Nanobody design against a GAF domain-containing protein from Luteitalea sp.

A histidine on a beta strand marks this site on the target, a GAF domain-containing protein from Luteitalea sp. Around it lie valines, a tyrosine and arginines, bordered by loops bearing prolines and acidic residues. The binder is a 113-residue nanobody. Every structure and binding effect described here is predicted by computation, not measured.

Target sequence: MDSGEIKKRLRHTIDRARRETAARRQTTEQARADWERVLEHATPLCRQLVQALRAEGVLFTLGTPAGELRLDADRTPSDYIALSLDTFQRPATVVGHVSYVRGQRVVVNEHIVADATDIAALTEERVLAFLLDAIVPFVER

Starting nanobody: DVQLVESGGGLVQPGGSLRLSCAASESIFRIYAIAWYRQGPGEQRELVAVIGRNGRTNYADSVKGRFTISRDNAKNMVYLLMSNLRPEDTAVYYCNRGDNGPWGQGTQVTVSS

Predicted structure:
């Protein structure tokens, strides 16, 4: 193998590596855009859920930090529900965290709400359905 | 998965003070409430203090008024300031995001004259 062949094979390797990196970046940006669209439509429904819970004596505060939707219990620092896009793992996924207290134990459950191929089809109704299931530990007393 | 590291333990006399530190990854710090636990010799691990992402706190009755949990969002750190330490506070102290593990190595606090 001569030096010309080595240079050609190196160029191909570099080009392939750069294309793969660019594709991963574009897929993550699309997942982020899809998730932000879902959050925009889900937030008004979540606000209504929080008000309905308040009427039942269950006090949560809605937060929408960038890329997240969360319900934090007003009095209990360990009680919360958080929905976020996890982009440090591939493929990107929407993950729900549900944290609550039983006795003197803090239980944290993690759920995959939508994988990367499913985020584009994710709807505010599916987000609400997840939240309705996730609030059960906080209302069953 | 475990990205919480405890430090700041040591030997201290009764009535003394120590500040424990818990370093967390940005993702853990952003999502979870962080809690300090302790385990004394021959005892089960018990919850000591909790701080939520929003800064709200809760304490075990045995440490109320003596311990203060706090967080520094810029440094991704949670602290436990322990004051007026007693021999019964002797334990390995752990920080974690919940009781269901995994646990770090902890930091030993020994209160003895």

Numbering runs sequentially along each chain, not by an antibody scheme. At the start, the binder's CDR1 meets target E68, R70, V108 and the histidine, H97. CDR2 reaches target P65, E68, R70, D74, P77 and S78, while CDR3 lies along the target strand from R105 to V108. Each round makes one edit to the nanobody and is compared with the parent sequence, the best design so far.

Round 1, G98L in CDR3, is predicted to impair binding severely. The glycine only grazes target V106 and V108, and with leucine the model cannot place the nanobody confidently. Valines would normally welcome a hydrophobic neighbor, so the leucine is probably too large for the space.

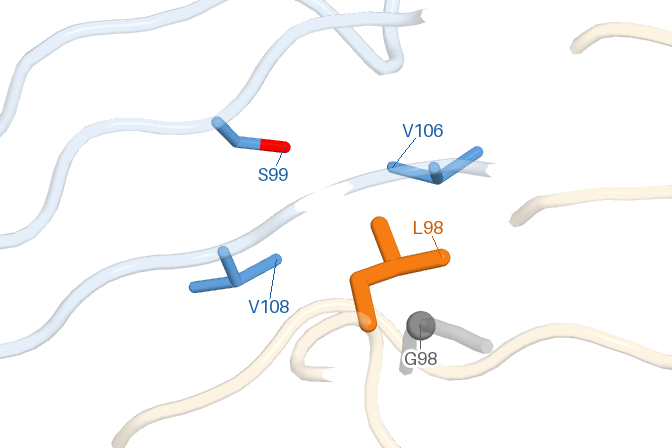
G98L near target S99, V106 and V108, with the old side chain gray, the new one orange and target residues blue. Only one of the repeated predictions is pictured each time, with dashes for its possible hydrogen bonds; the description keeps to bonds found in a majority of the models.

In round 2, R30K in CDR1 sends computed binding far down. The arginine forms a salt bridge with target E68, and the lysine variant has no reliable pose. Since the charge is kept, arginine's reach or its flat, multi-donor guanidinium group seems to matter.

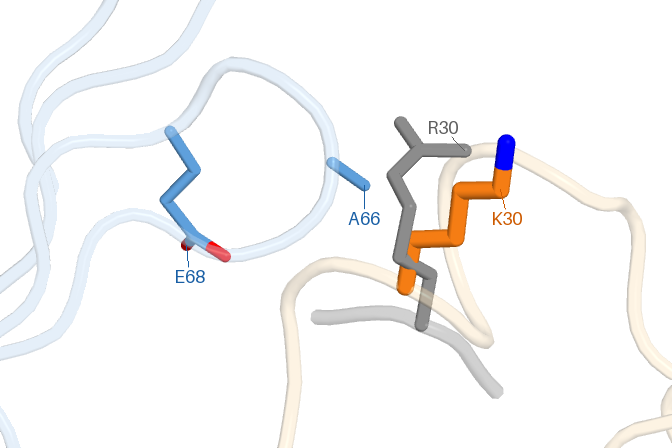
R30K with target A66 and E68.

With R56G in CDR2, round 3 outperforms the parent sequence in silico. The arginine packs against target D74, forms a salt bridge with it and hydrogen bonds to its backbone, whereas glycine merely brushes target P77. Those lost contacts do not explain a gain, though an exposed salt bridge can be worth little and glycine may relax the loop. R56G joins the parent sequence.

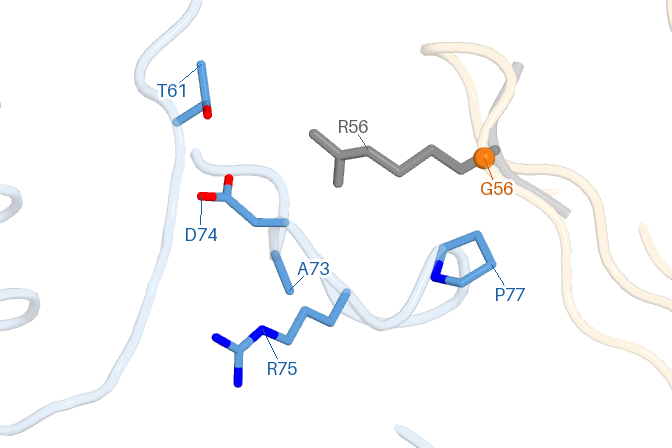
R56G with target D74, P77 and their neighbors.

Round 4 tries Y32S in CDR1, which is far less likely to bind, by the model. The tyrosine hydrogen bonds to target H97 and packs against H97 and V108. Serine gives no dependable pose, presumably because it lacks both the ring and the length to bring its hydroxyl to the histidine.

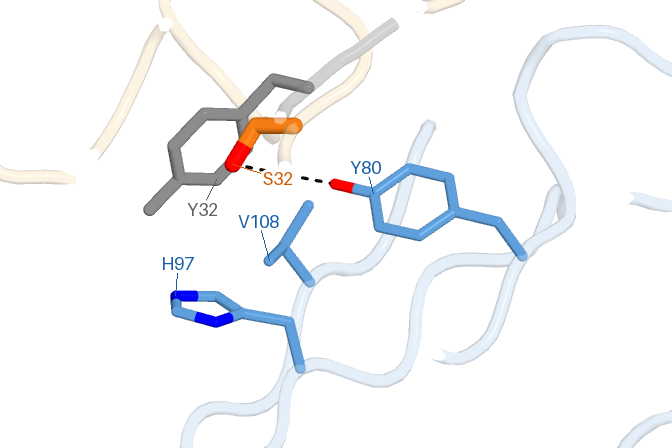
Y32S with target Y80, H97 and V108.

G98A, in round 5, leaves computed binding about level. The CDR3 alanine packs against target V106 and V108, which glycine hardly reaches, but binder V50 loses its packing on target S78. A methyl group appears to fit with no net benefit, and the parent sequence keeps glycine.

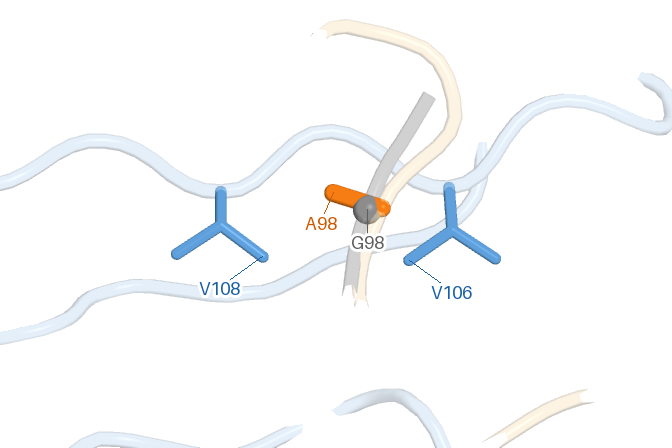
G98A with target V106 and V108.

Round 6 makes A33H in CDR1, and computed binding drops steeply. The alanine sits in faint contact with target P77, S78 and Y80, and histidine leaves the complex unresolved. A polar ring may be a poor match for a spot that holds only a methyl group.

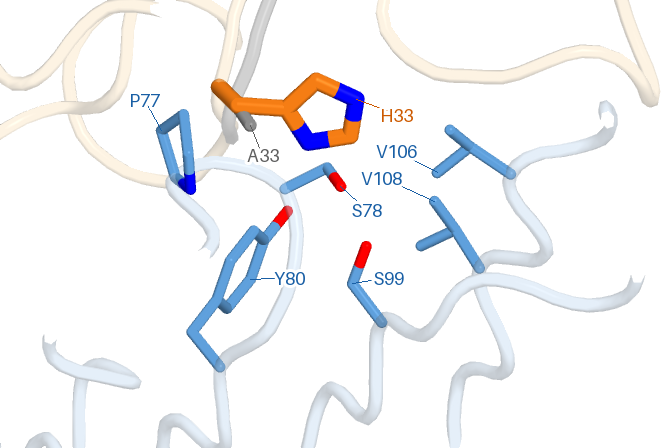
A33H with target P77, S78, Y80 and nearby strand residues.

In round 7, V50F in CDR2 underperforms by a wide margin in silico. Valine packs against target P77 and S78, while phenylalanine yields no trustworthy pose. Both are hydrophobic, so the likely problem is the ring's bulk against this target loop.

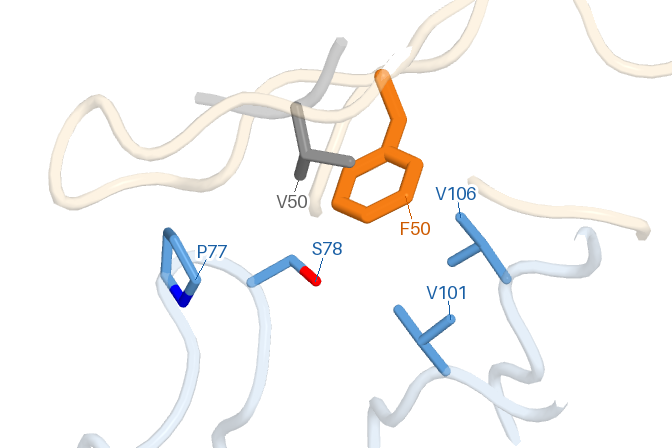
V50F with target P77, S78, V101 and V106.

G52E, the CDR2 edit of round 8, is predicted to impair binding greatly. Glycine just skims target P77, and the model finds no convincing arrangement with glutamate. A long, charged side chain probably has neither room nor a partner beside the proline.

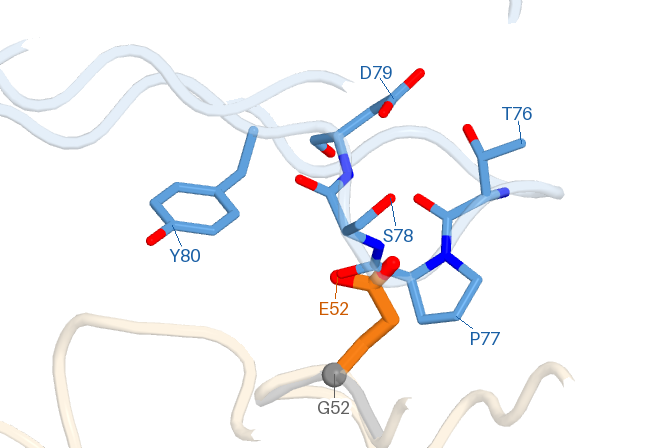
G52E, laid onto the earlier design's pose, with the target stretch from T76 to Y80.

Round 9 tests G98N, and the nanobody becomes much less likely to bind, by the model. Glycine's light touch on target V106 and V108 gives way to an uncertain pose. With leucine also costly and alanine tolerated, the limit here looks like size, whether the side chain is polar or not.

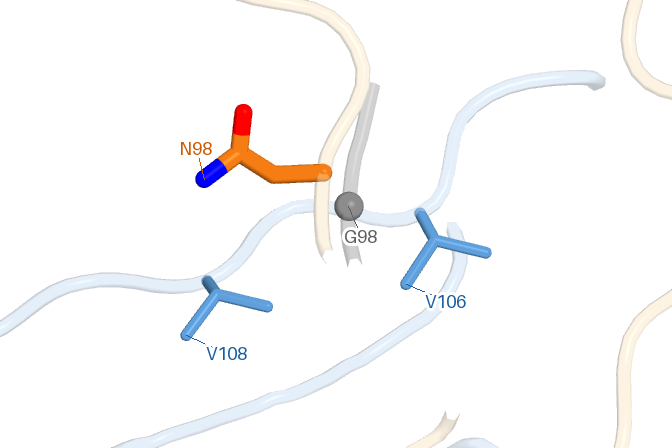
G98N with target V106 and V108.

With A33S in round 10, computed binding goes sharply down. Alanine's marginal contacts with target P77, S78 and Y80 hardly explain why serine has no reliable pose. The edit adds only a hydroxyl, so bulk alone is an unlikely answer, and the alanine may help shape CDR1.

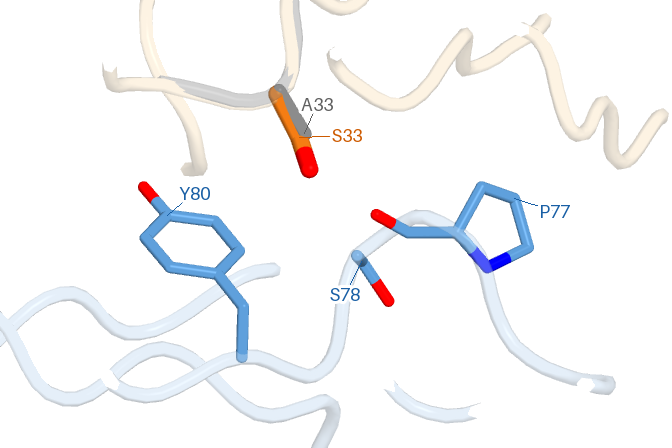
A33S, laid onto the earlier design's pose, with target P77, S78 and Y80.

Round 11, R97N in CDR3, badly underperforms the parent sequence in silico. The arginine scarcely meets target V106 and V108, yet the asparagine variant cannot be placed with confidence. The contacts do not account for this, and the arginine may instead support the nanobody's own loop.

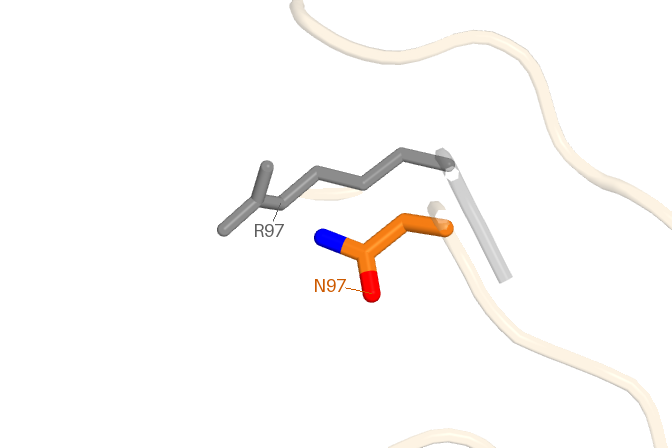
R97N, with no target residue close enough to be drawn.

In round 12, I31N in CDR1 is predicted to impair binding heavily. Isoleucine packs against target H97 while its backbone hydrogen bonds to target R70, and asparagine produces no settled pose. Asparagine could make the same backbone bond, which points to the loss of hydrophobic packing.

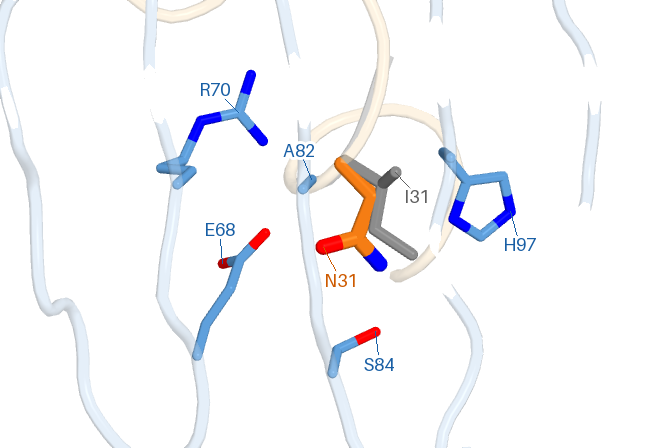
I31N, laid onto the earlier design's pose, with target E68, R70, S84 and H97.

D99P in CDR3, round 13, makes the nanobody far less likely to bind, by the model. In the parent sequence, the aspartate packs against target R105, forms a salt bridge with it and shares a backbone-to-backbone hydrogen bond with target V106. Proline gives no credible pose. It has neither the charge nor a backbone NH, and either loss could undo the pairing with this strand.

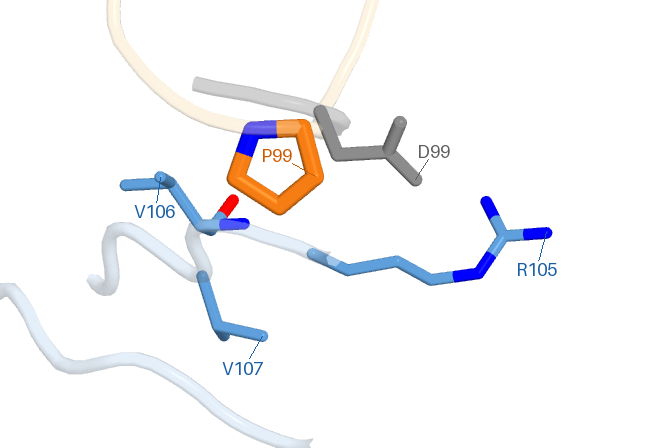
D99P, laid onto the earlier design's pose, with target R105, V106 and V107.

Round 14 tries I31P, and computed binding falls a long way. No dependable pose replaces the isoleucine's contacts with target H97 and R70. Like asparagine, proline probably covers the histidine poorly, and its ring may also distort the CDR1 backbone.

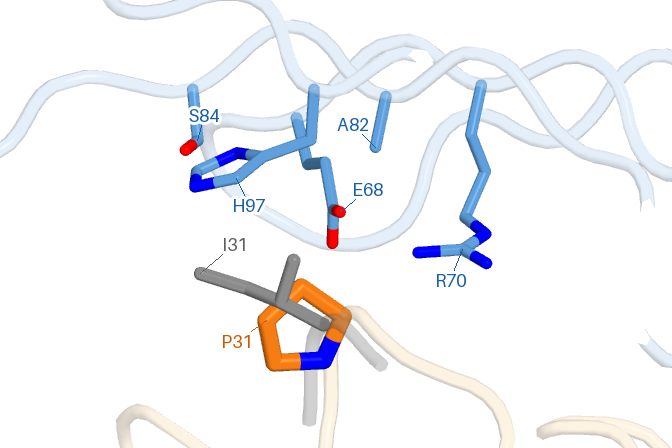
I31P, laid onto the earlier design's pose, with target E68, R70, S84 and H97.

N100L in CDR3, round 15, is predicted to improve binding. Asparagine hydrogen bonds to the backbone of target V108, whereas leucine packs against V108 and target E110. Covering the valine with a nonpolar side chain seems worth more than the polar bond. N100L is carried forward alongside R56G.

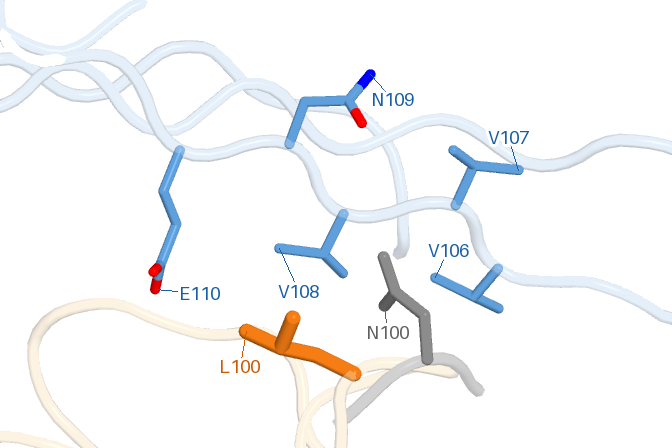
N100L with the target stretch from V106 to E110.

In round 16, G52A underperforms in silico. Alanine packs against target P77, which glycine only skims, so added contact is not necessarily a gain. Together with the larger loss for glutamate, this suggests that CDR2 needs glycine's small size or backbone freedom here.

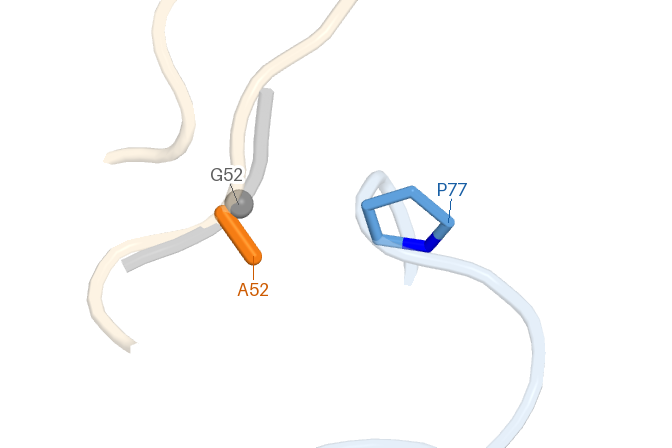
G52A with target P77.

With A33I in round 17, the nanobody is much less likely to bind, by the model. Alanine's slight contacts with target P77, S78 and Y80 again give way to an unresolved complex. Aromatic, small polar and branched hydrophobic replacements all fare poorly, suggesting a need for something both small and nonpolar.

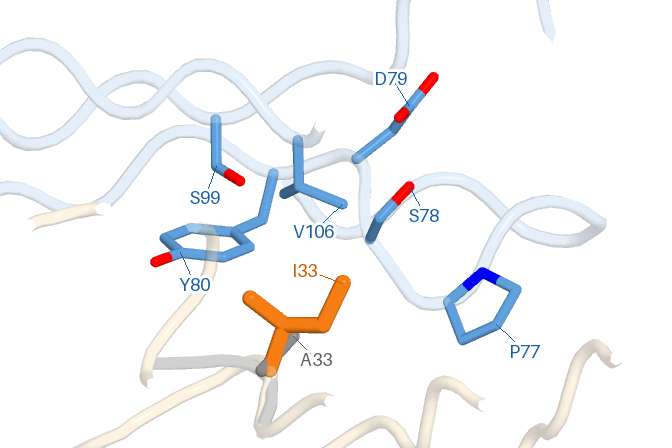
A33I, laid onto the earlier design's pose, with target P77, S78, Y80 and their neighbors.

Round 18 makes G101Q in CDR3, and computed binding goes up. Neither residue holds a steady contact with the target, and binder L100 no longer packs against target E110. The contacts leave the gain unexplained, although replacing glycine may steady the loop. G101Q enters the parent sequence.

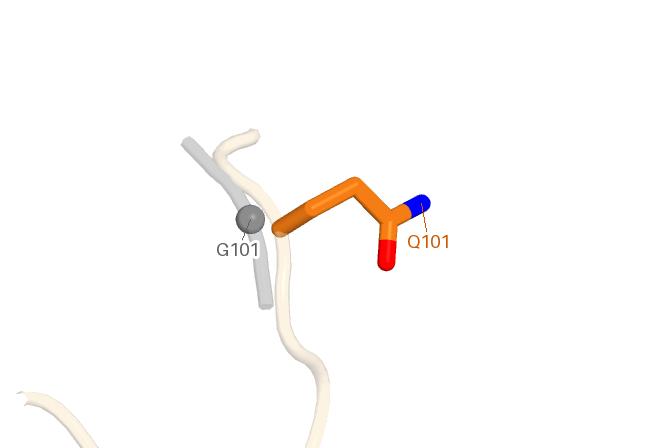
G101Q, with no target residue close enough to be drawn.

The best design carries R56G, N100L and G101Q. It has a confidently modelled interface and far outperforms the starting nanobody in silico.

Final nanobody: DVQLVESGGGLVQPGGSLRLSCAASESIFRIYAIAWYRQGPGEQRELVAVIGRNGGTNYADSVKGRFTISRDNAKNMVYLLMSNLRPEDTAVYYCNRGDLQPWGQGTQVTVSS

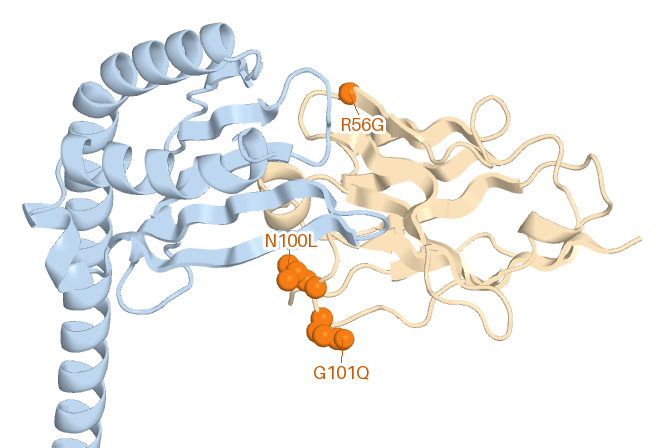
The whole final complex, with the target pale blue, the binder pale orange and side chains that differ from the start as orange spheres.

The predictions favor a binder whose CDR1 offers arginine at 30 for target E68, isoleucine at 31 against target H97, and tyrosine at 32 for H97 and V108. In CDR3 they favor aspartate at 99, pairing with the target strand at R105 and V106, and hydrophobic leucine at 100 on target V108. The target loop at P77 and S78 is best met by compact residues, namely binder A33, V50 and G52. Binder R53 (on target P65, E68 and R70), N58 (on P77) and framework L47 (on Q104 and V106) also contribute contacts to the final model, but their preferences are untested.

The model also prefers glycine at binder position 56, giving up the salt bridge to target D74, along with arginine at 97 and glutamine at 101, though none of the three makes much contact. It disfavors anything larger than alanine at 98, a bulky ring at 50, proline at 31 or 99, and even the mild-looking edits R30K, A33S and G52A.